Changes to a minibinder against a DHFR domain-containing protein from Rotaria

The surface that the binder covered on this Rotaria DHFR domain-containing protein combined a strand rich in aromatic side chains with a helix bearing both acidic and basic ones, and a second helix lay at the edge. All structures and outcomes here came from prediction, and no affinity was measured.

The target sequence, possibly one domain of the full protein: MAGTPSGTSTRMIVWLDAAVFNSDNKIVQGKISAKNSEFWPFTDDDECARFIRRSSNNSIVLIVSGGLGVKFVPRIEDFEHVVEIYVYCGDVVSHEKWAKNYTKIKLVTNELNTLLAKF

The starting binder, of 82 residues: SIIDVLEEMAKKVNLSPETRKKNVEKVKKLPDWYSKNQEITYVFFLLMDSVDFDYAAGIITKEQHKEYMKILQKRKKELEAQ

Folding the sequences together gives this model.
Amino acid sequence: MAGTPSGTSTRMIVWLDAAVFNSDNKIVQGKISAKNSEFWPFTDDDECARFIRRSSNNSIVLIVSGGLGVKFVPRIEDFEHVVEIYVYCGDVVSHEKWAKNYTKIKLVTNELNTLLAKF
Amino acid sequence: SIIDVLEEMAKKVNLSPETRKKNVEKVKKLPDWYSKNQEITYVFFLLMDSVDFDYAAGIITKEQHKEYMKILQKRKKELEAQ
């Protein structure tokens, strides 16, 4: 039997944060990228949403800042290919209030090492 | 270079000079650790996003949009196979 497996979805880790390119976040992003699937930083929510929509052949794991997440997650949560969401924020208590409404949100954290452990 | 690919394809799908300049600036900001495949994926996302915008804005017809997407998809697959 000479069957070839069908193409597999590549897992994409998409990180939306207005400060995504600051030096601390770049170090974190390099660590995630080295260990896992392709990593995709965005600062612009509209571009990020369009990228996610166009990436329907991939499984998307979203990391989003709390400030952007409250408006962004409702826009993309219904996509079947968005499989997990993580909110990385300073004010965990405030952001947990809205985040608890979304089953795809697996973690709201201000601790980088807790976030990194998921990848 | 991936910027050469971006500019070649932008010409073939008739993107405006303003759009071409904006897309080049976005590609120049890509992190150093992007793989070749990530660069290809992002560049073709920008090109296809721009063609979608031109169609929605009435700048190109439905037939042009279809033709331009075929051109972009074919080139993307060629580069991914290298």

The target's strand presented Glu38, Phe39, Trp40, Pro41 and Phe42, its charged helix Glu47, Arg50, Phe51 and Arg54, and its outer helix Phe21. The binder met them mainly with its third helix and the preceding loop. Each trial altered the working design, meaning the best one up to that point, and was compared with it.

The first trial made the change Tyr34→Leu in the binder's loop, where the tyrosine had rested against the target's Trp40 and Pro41. According to the prediction, this made the binder worse at holding the target, and it was dropped. The leucine kept no stable contact, although the binder's Tyr42 now reached the target's Trp40. A flat aromatic ring probably covered the tryptophan and proline in a way that a shorter, branched side chain could not.

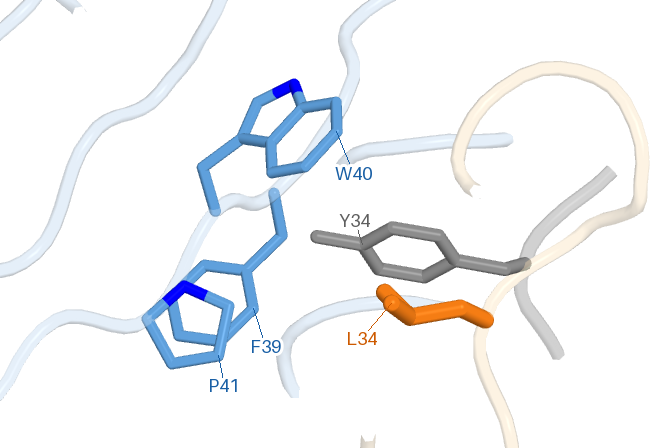
Tyr34→Leu beside the target's Phe39, Trp40 and Pro41, with the old side chain gray, the new one orange and target residues blue. Here and below, any dashes link polar atoms that lie close in one sampled model; only those that persist from model to model count as bonds in the text.

The second trial paired Tyr34→Leu with Asp32→Gly, at a loop position that had no lasting contact with the target. The variant's computed affinity was lower than the working design's, and neither change was kept. Gly32 touched nothing, Leu34 only grazed the target's Phe39, and the binder's Tyr42 again met Trp40. Any flexibility added by the glycine apparently did not make up for the missing ring.

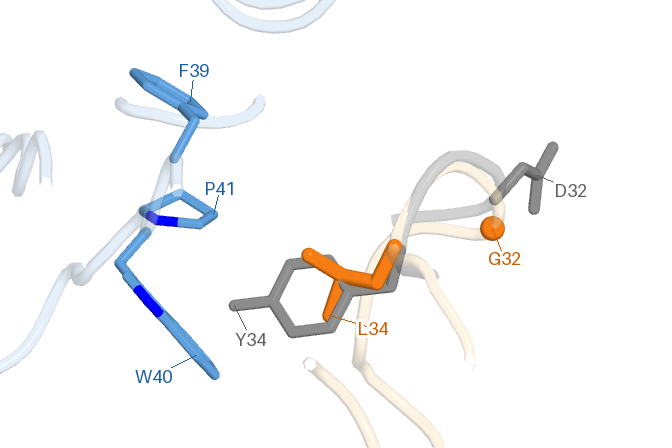
Tyr34→Leu and Asp32→Gly, with the target's Phe39, Trp40 and Pro41.

The third trial combined Ser35→Glu and Asp49→Asn. The loop serine had brushed the target's Glu38, while the aspartate, in the third helix, had lain against the target's Arg50 and formed a salt bridge with it. Following these changes, the binder was predicted to bind far more weakly, and both were discarded. It could no longer be placed reliably on the target. Either the neutralized salt bridge or a new acid near the target's Glu38 could have been responsible.

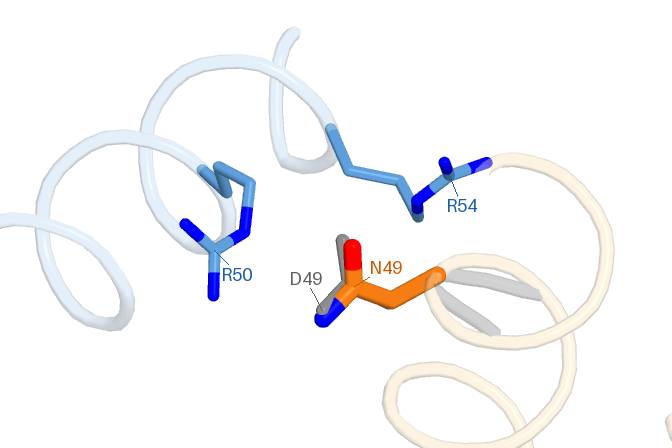
Asp49→Asn overlaid on the earlier pose, with the target's Arg50 and Arg54.

The fourth trial made Lys26→Met, in the binder's second helix, and Tyr34→Thr. The lysine had formed a salt bridge with the target's Glu47, and the tyrosine had covered Trp40 and Pro41. The prediction had this pair holding the target less well, so it was set aside. Met26 still touched Glu47 but had no charge to offer, Thr34 lost hold of the strand, and the binder's Tyr42 picked up Trp40. The missing ring again fitted the result, though the lost bridge may have contributed.

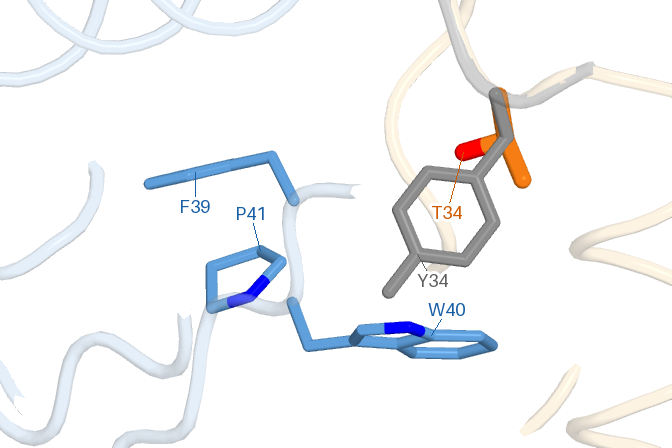
Tyr34→Thr near the target's Phe39, Trp40 and Pro41.

The fifth trial joined Gln38→Glu to Asp49→Asn, which altered the partner of the target's Arg50. The binder's Gln38, in the third helix, had leaned on the target's Glu38 and Trp40 and hydrogen-bonded to the backbone of Phe39. Modelled affinity was far lower than for the working design, which stayed in place. No dependable binding arrangement emerged. Glutamate cannot donate a hydrogen bond as glutamine can and might repel the target's Glu38, but its effect could not be separated from that of the asparagine.

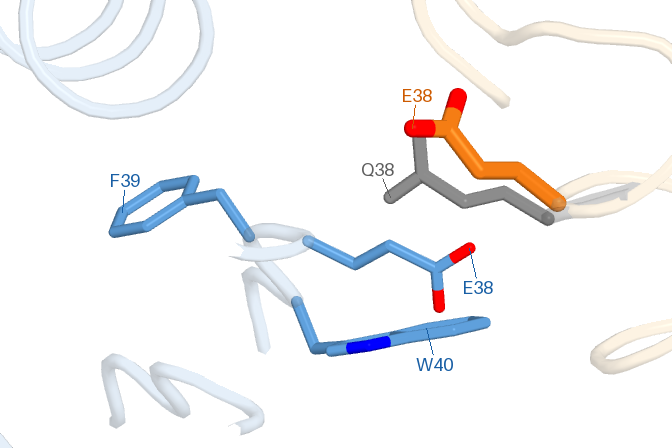
Gln38→Glu overlaid on the earlier pose, with the target's Glu38, Phe39 and Trp40.

The sixth trial made Asp49→Gln alone, again replacing the acid paired with the target's Arg50. Afterwards, binding was expected to be far weaker, and the aspartate was retained. The position of the binder became uncertain. Since nothing else had changed, this pointed to the negative charge, perhaps along with aspartate's short reach, and suggested that Asp49→Asn could have accounted for much of the two earlier losses.

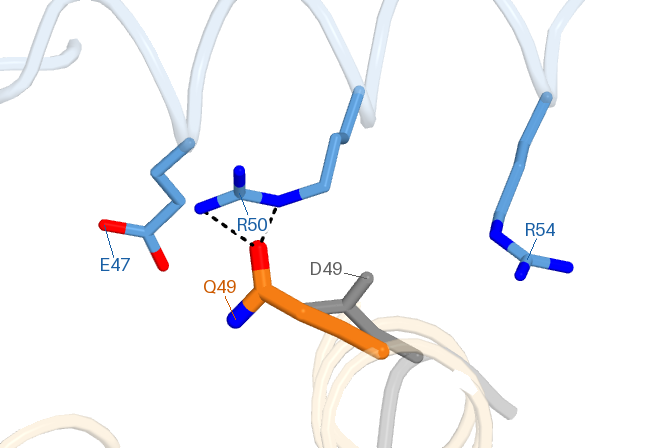
Asp49→Gln with the target's Glu47, Arg50 and Arg54.

The seventh trial made Met48→Tyr in the third helix, where the methionine had lain against the target's Arg54. According to the prediction, the binder became worse at holding the target, so methionine stayed. Tyrosine touched the same arginine, and the contacts alone did not explain the loss. A flexible chain may have fitted along Arg54 more easily than a rigid ring.

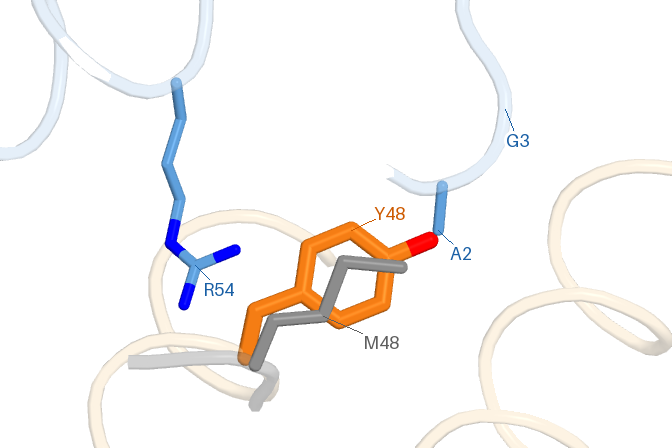
Met48→Tyr with the target's Ala2, Gly3 and Arg54.

The eighth trial made Phe45→Gln. This phenylalanine, in the middle of the third helix, had nestled against the target's Glu47, Arg50 and Phe51. The variant's predicted affinity was far below the working design's, and it was rejected. The complex had no well-defined geometry. The ring had probably buried nonpolar surface against Phe51 and the carbon stems of the charged residues, a job poorly suited to a polar amide.

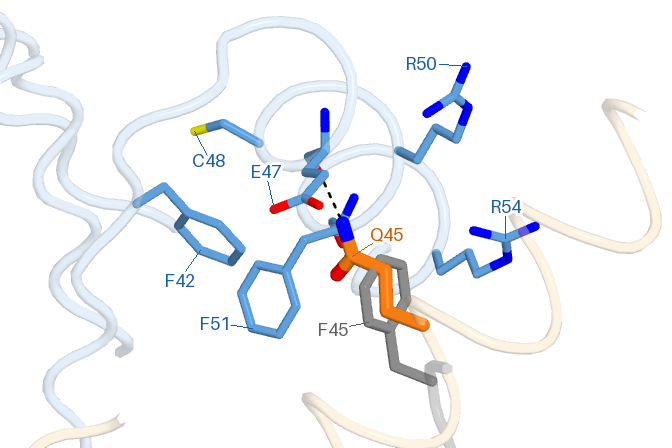
Phe45→Gln among the target's Phe42, Glu47, Cys48, Arg50, Phe51 and Arg54.

The ninth trial combined Tyr34→Leu and Met48→Glu, replacing residues that had touched the target's Trp40 and Pro41 and its Arg54, respectively. Following the changes, modelled binding was far weaker, and they went no further. No trustworthy placement was found. The drop exceeded that from Leu34 alone, suggesting that glutamate added to the harm despite the nearby arginine, perhaps by giving up nonpolar contact or crowding the binder's Asp49 and Asp52 with more negative charge.

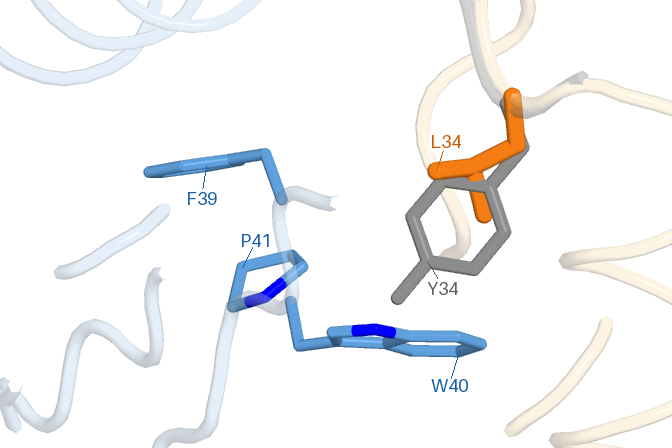
Tyr34→Leu next to the target's Phe39, Trp40 and Pro41.

The tenth trial made Ala10→Gly in the first helix and Leu30→Lys in the loop. Neither original residue had kept contact with the target. The prediction found the binder better at holding the target, and this variant became the working design. Neither new residue touched the target either. The binder's Tyr42 gained contact with Trp40, as it had in several less successful variants, and its Lys26 lost the bridge to Glu47. These shifts did not explain the gain, and neither change could be credited individually.

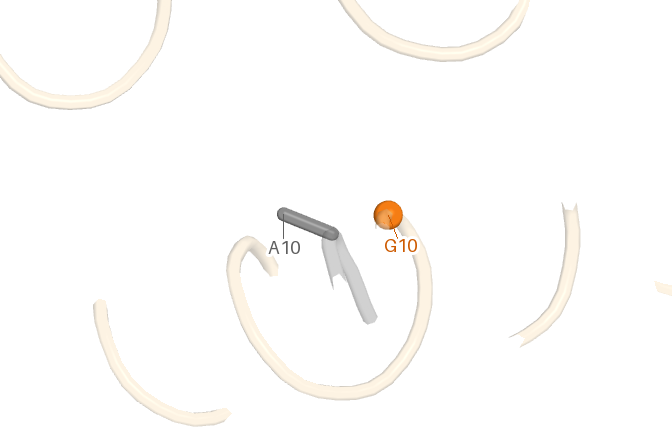
Ala10→Gly, with no target residue close enough to be drawn.

The eleventh trial made Pro31→Ala and Asp52→Asn. The loop proline had sat against the target's Phe21, and the aspartate, further along the third helix, had formed a salt bridge with Arg54. Computed affinity was far lower than that of the new working design, so neither was adopted. The binder had no reliable position. Losing the proline's rigidity and packing, losing the charge pair, or both might have caused this.

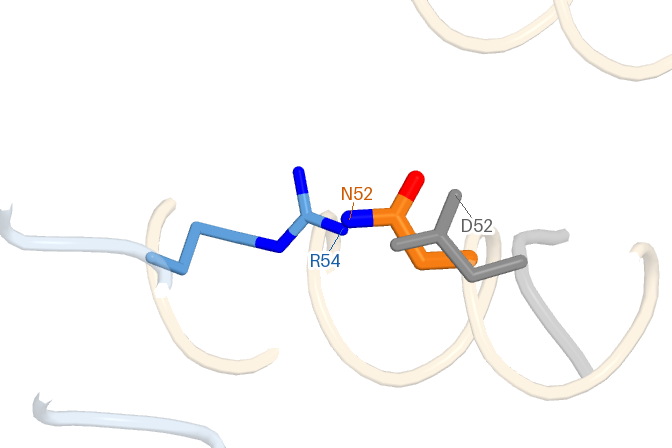
Asp52→Asn overlaid on the earlier pose, with the target's Arg54.

The twelfth trial paired Pro31→Ile, at the contact with the target's Phe21, with Leu46→Tyr, at a third-helix position that had just skimmed Glu47. With these changes, the binder was expected to bind far more weakly, and both were abandoned. Its docking was again unresolved. Isoleucine remained nonpolar but lacked proline's backbone constraint, while the bulky tyrosine may have disturbed the binder's own packing.

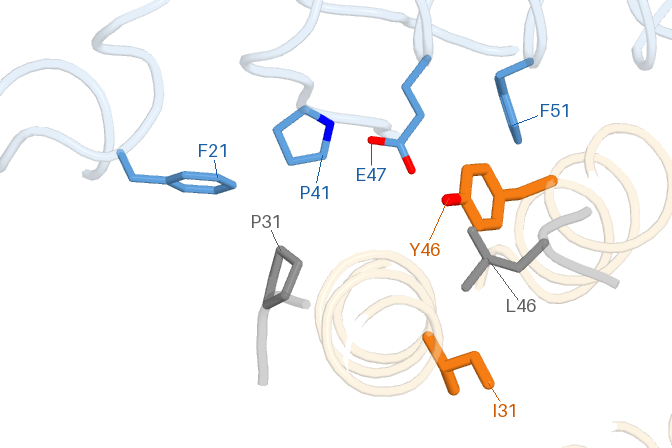
Leu46→Tyr and Pro31→Ile overlaid on the earlier pose, with the target's Phe21, Pro41, Glu47 and Phe51.

The thirteenth trial made Ile59→Lys in a loop beyond the third helix, where the isoleucine had no sustained target contact. According to the prediction, this improved the binder's hold, and it was carried forward. The lysine also stayed clear of the target, so the contacts offered no explanation. An indirect effect of the binder's surface charge was possible.

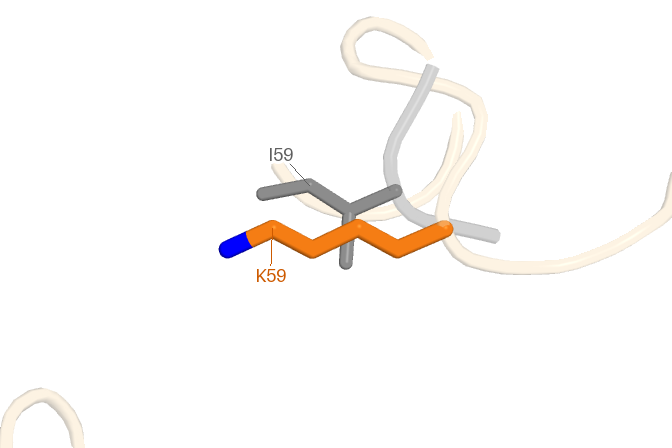
Ile59→Lys, with no target residue near enough to be shown.

The fourteenth trial made Tyr42→Trp in the third helix. The tyrosine had touched the target's Trp40 and hydrogen-bonded to Glu47. The variant's modelled affinity was higher than the working design's, which it replaced. Tryptophan gave up the hydrogen bond but contacted the target's Trp40, Phe42 and Phe51 together. Its larger ring probably filled the aromatic patch between strand and helix well enough to outweigh one polar contact.

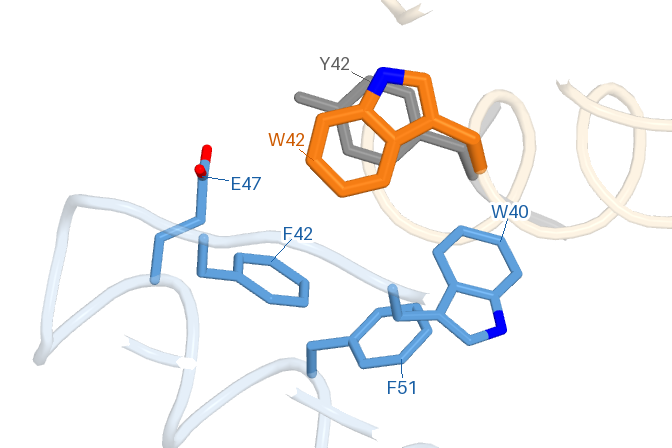
Tyr42→Trp with the target's Trp40, Phe42, Glu47 and Phe51.

The fifteenth trial made Asn37→Thr and Phe45→Thr, both in the third helix. The asparagine had only glanced the target's Glu38, whereas the phenylalanine by then touched Glu47, Arg50, Phe51 and Arg54. Following the pair, predicted binding was far weaker, and neither was kept. No convincing complex formed in the model. Given the earlier result with glutamine, loss of the Phe45 ring was the likelier cause, although two threonines might also have destabilized the helix.

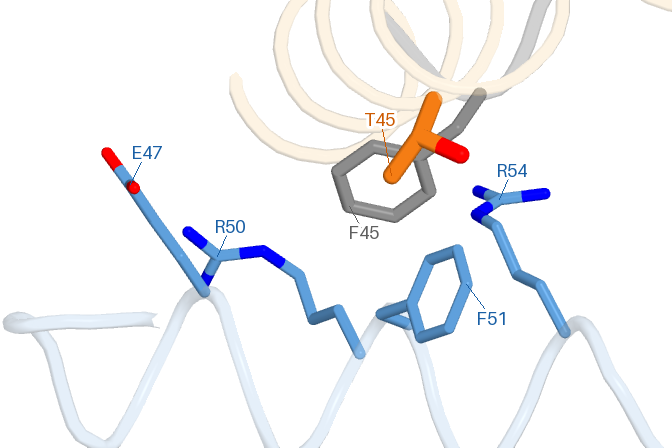
Phe45→Thr with the target's Glu47, Arg50, Phe51 and Arg54.

The sixteenth trial made Gln38→Arg, replacing the residue that touched the target's Glu38 and Trp40 and bonded to the Phe39 backbone. The prediction rated the binder far worse at holding the target, so glutamine remained. Arginine kept both side-chain contacts but not the backbone bond, and the binder's Trp33 lost a hydrogen bond to the target's Asn25. Since neither charged replacement had fared well, the size and bonding geometry of the neutral amide seemed to matter more than complementing the target's Glu38.

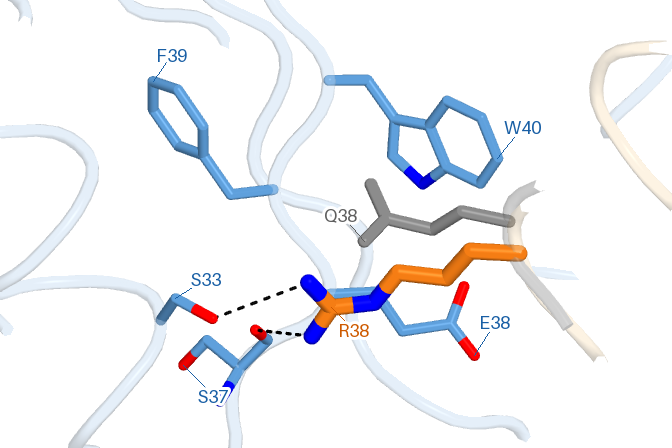
Gln38→Arg with the target's Ser33, Ser37, Glu38, Phe39 and Trp40.

The seventeenth trial made Lys26→Arg in the binder, whose lysine had by then regained its salt bridge with the target's Glu47. Computed affinity was about the same, and the working design kept its lysine. Arginine formed the same bridge, while the binder's Trp42 lost contact with the target's Phe51. Either positive side chain appeared to serve here.

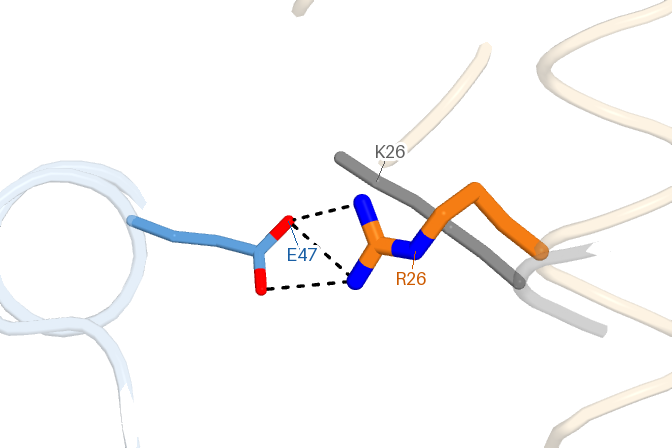
Lys26→Arg beside the target's Glu47.

The eighteenth trial combined Pro31→Ile and Asp49→Trp, replacing the partners of the target's Phe21 and Arg50. After these changes, binding was predicted to be far weaker, and both were dropped. The binder could not be positioned with any certainty. Tryptophan can stack against arginine, but the result matched every other removal of the acid at position 49. The proline change may have contributed too.

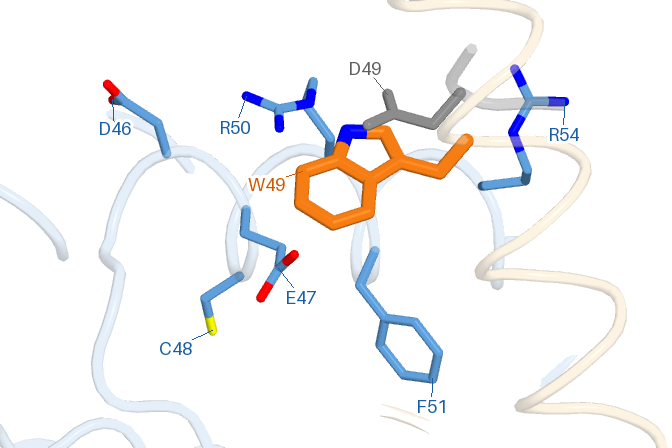
Asp49→Trp overlaid on the earlier pose, with the target's Asp46, Glu47, Cys48, Arg50, Phe51 and Arg54.

The best design overall came from the fourteenth trial and carried Ala10→Gly, Leu30→Lys, Tyr42→Trp and Ile59→Lys. It was predicted to bind far better than the starting binder, with a confidently modelled interface.

Its sequence: SIIDVLEEMGKKVNLSPETRKKNVEKVKKKPDWYSKNQEITWVFFLLMDSVDFDYAAGKITKEQHKEYMKILQKRKKELEAQ

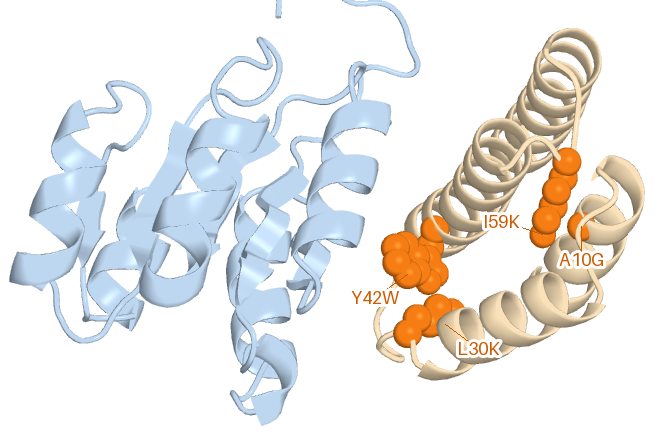
The final complex, with the target pale blue, the binder pale orange and the side chains that differ from the start as orange spheres.

The predictions favored an aromatic center on the binder: tryptophan at 42 against the target's Trp40, Phe42 and Phe51, phenylalanine at 45 against the charged helix, and tyrosine at 34 over Trp40. The binder's Trp33 also made broad contact with the strand and outer helix but was never varied. Around these, they favored glutamine at 38 for the target's Phe39 backbone, aspartate at 49 for Arg50, methionine at 48 along Arg54, and lysine or arginine at 26 for Glu47. The binder's Pro31 and Asp52 looked worth keeping, though neither was changed alone. The changes to avoid, on these predictions, were losing the rings at 34 or 45, neutralizing 49, putting a charge at 38, and placing tyrosine or glutamate at 48. Positions away from the interface also yielded predicted gains, for reasons the contacts did not reveal.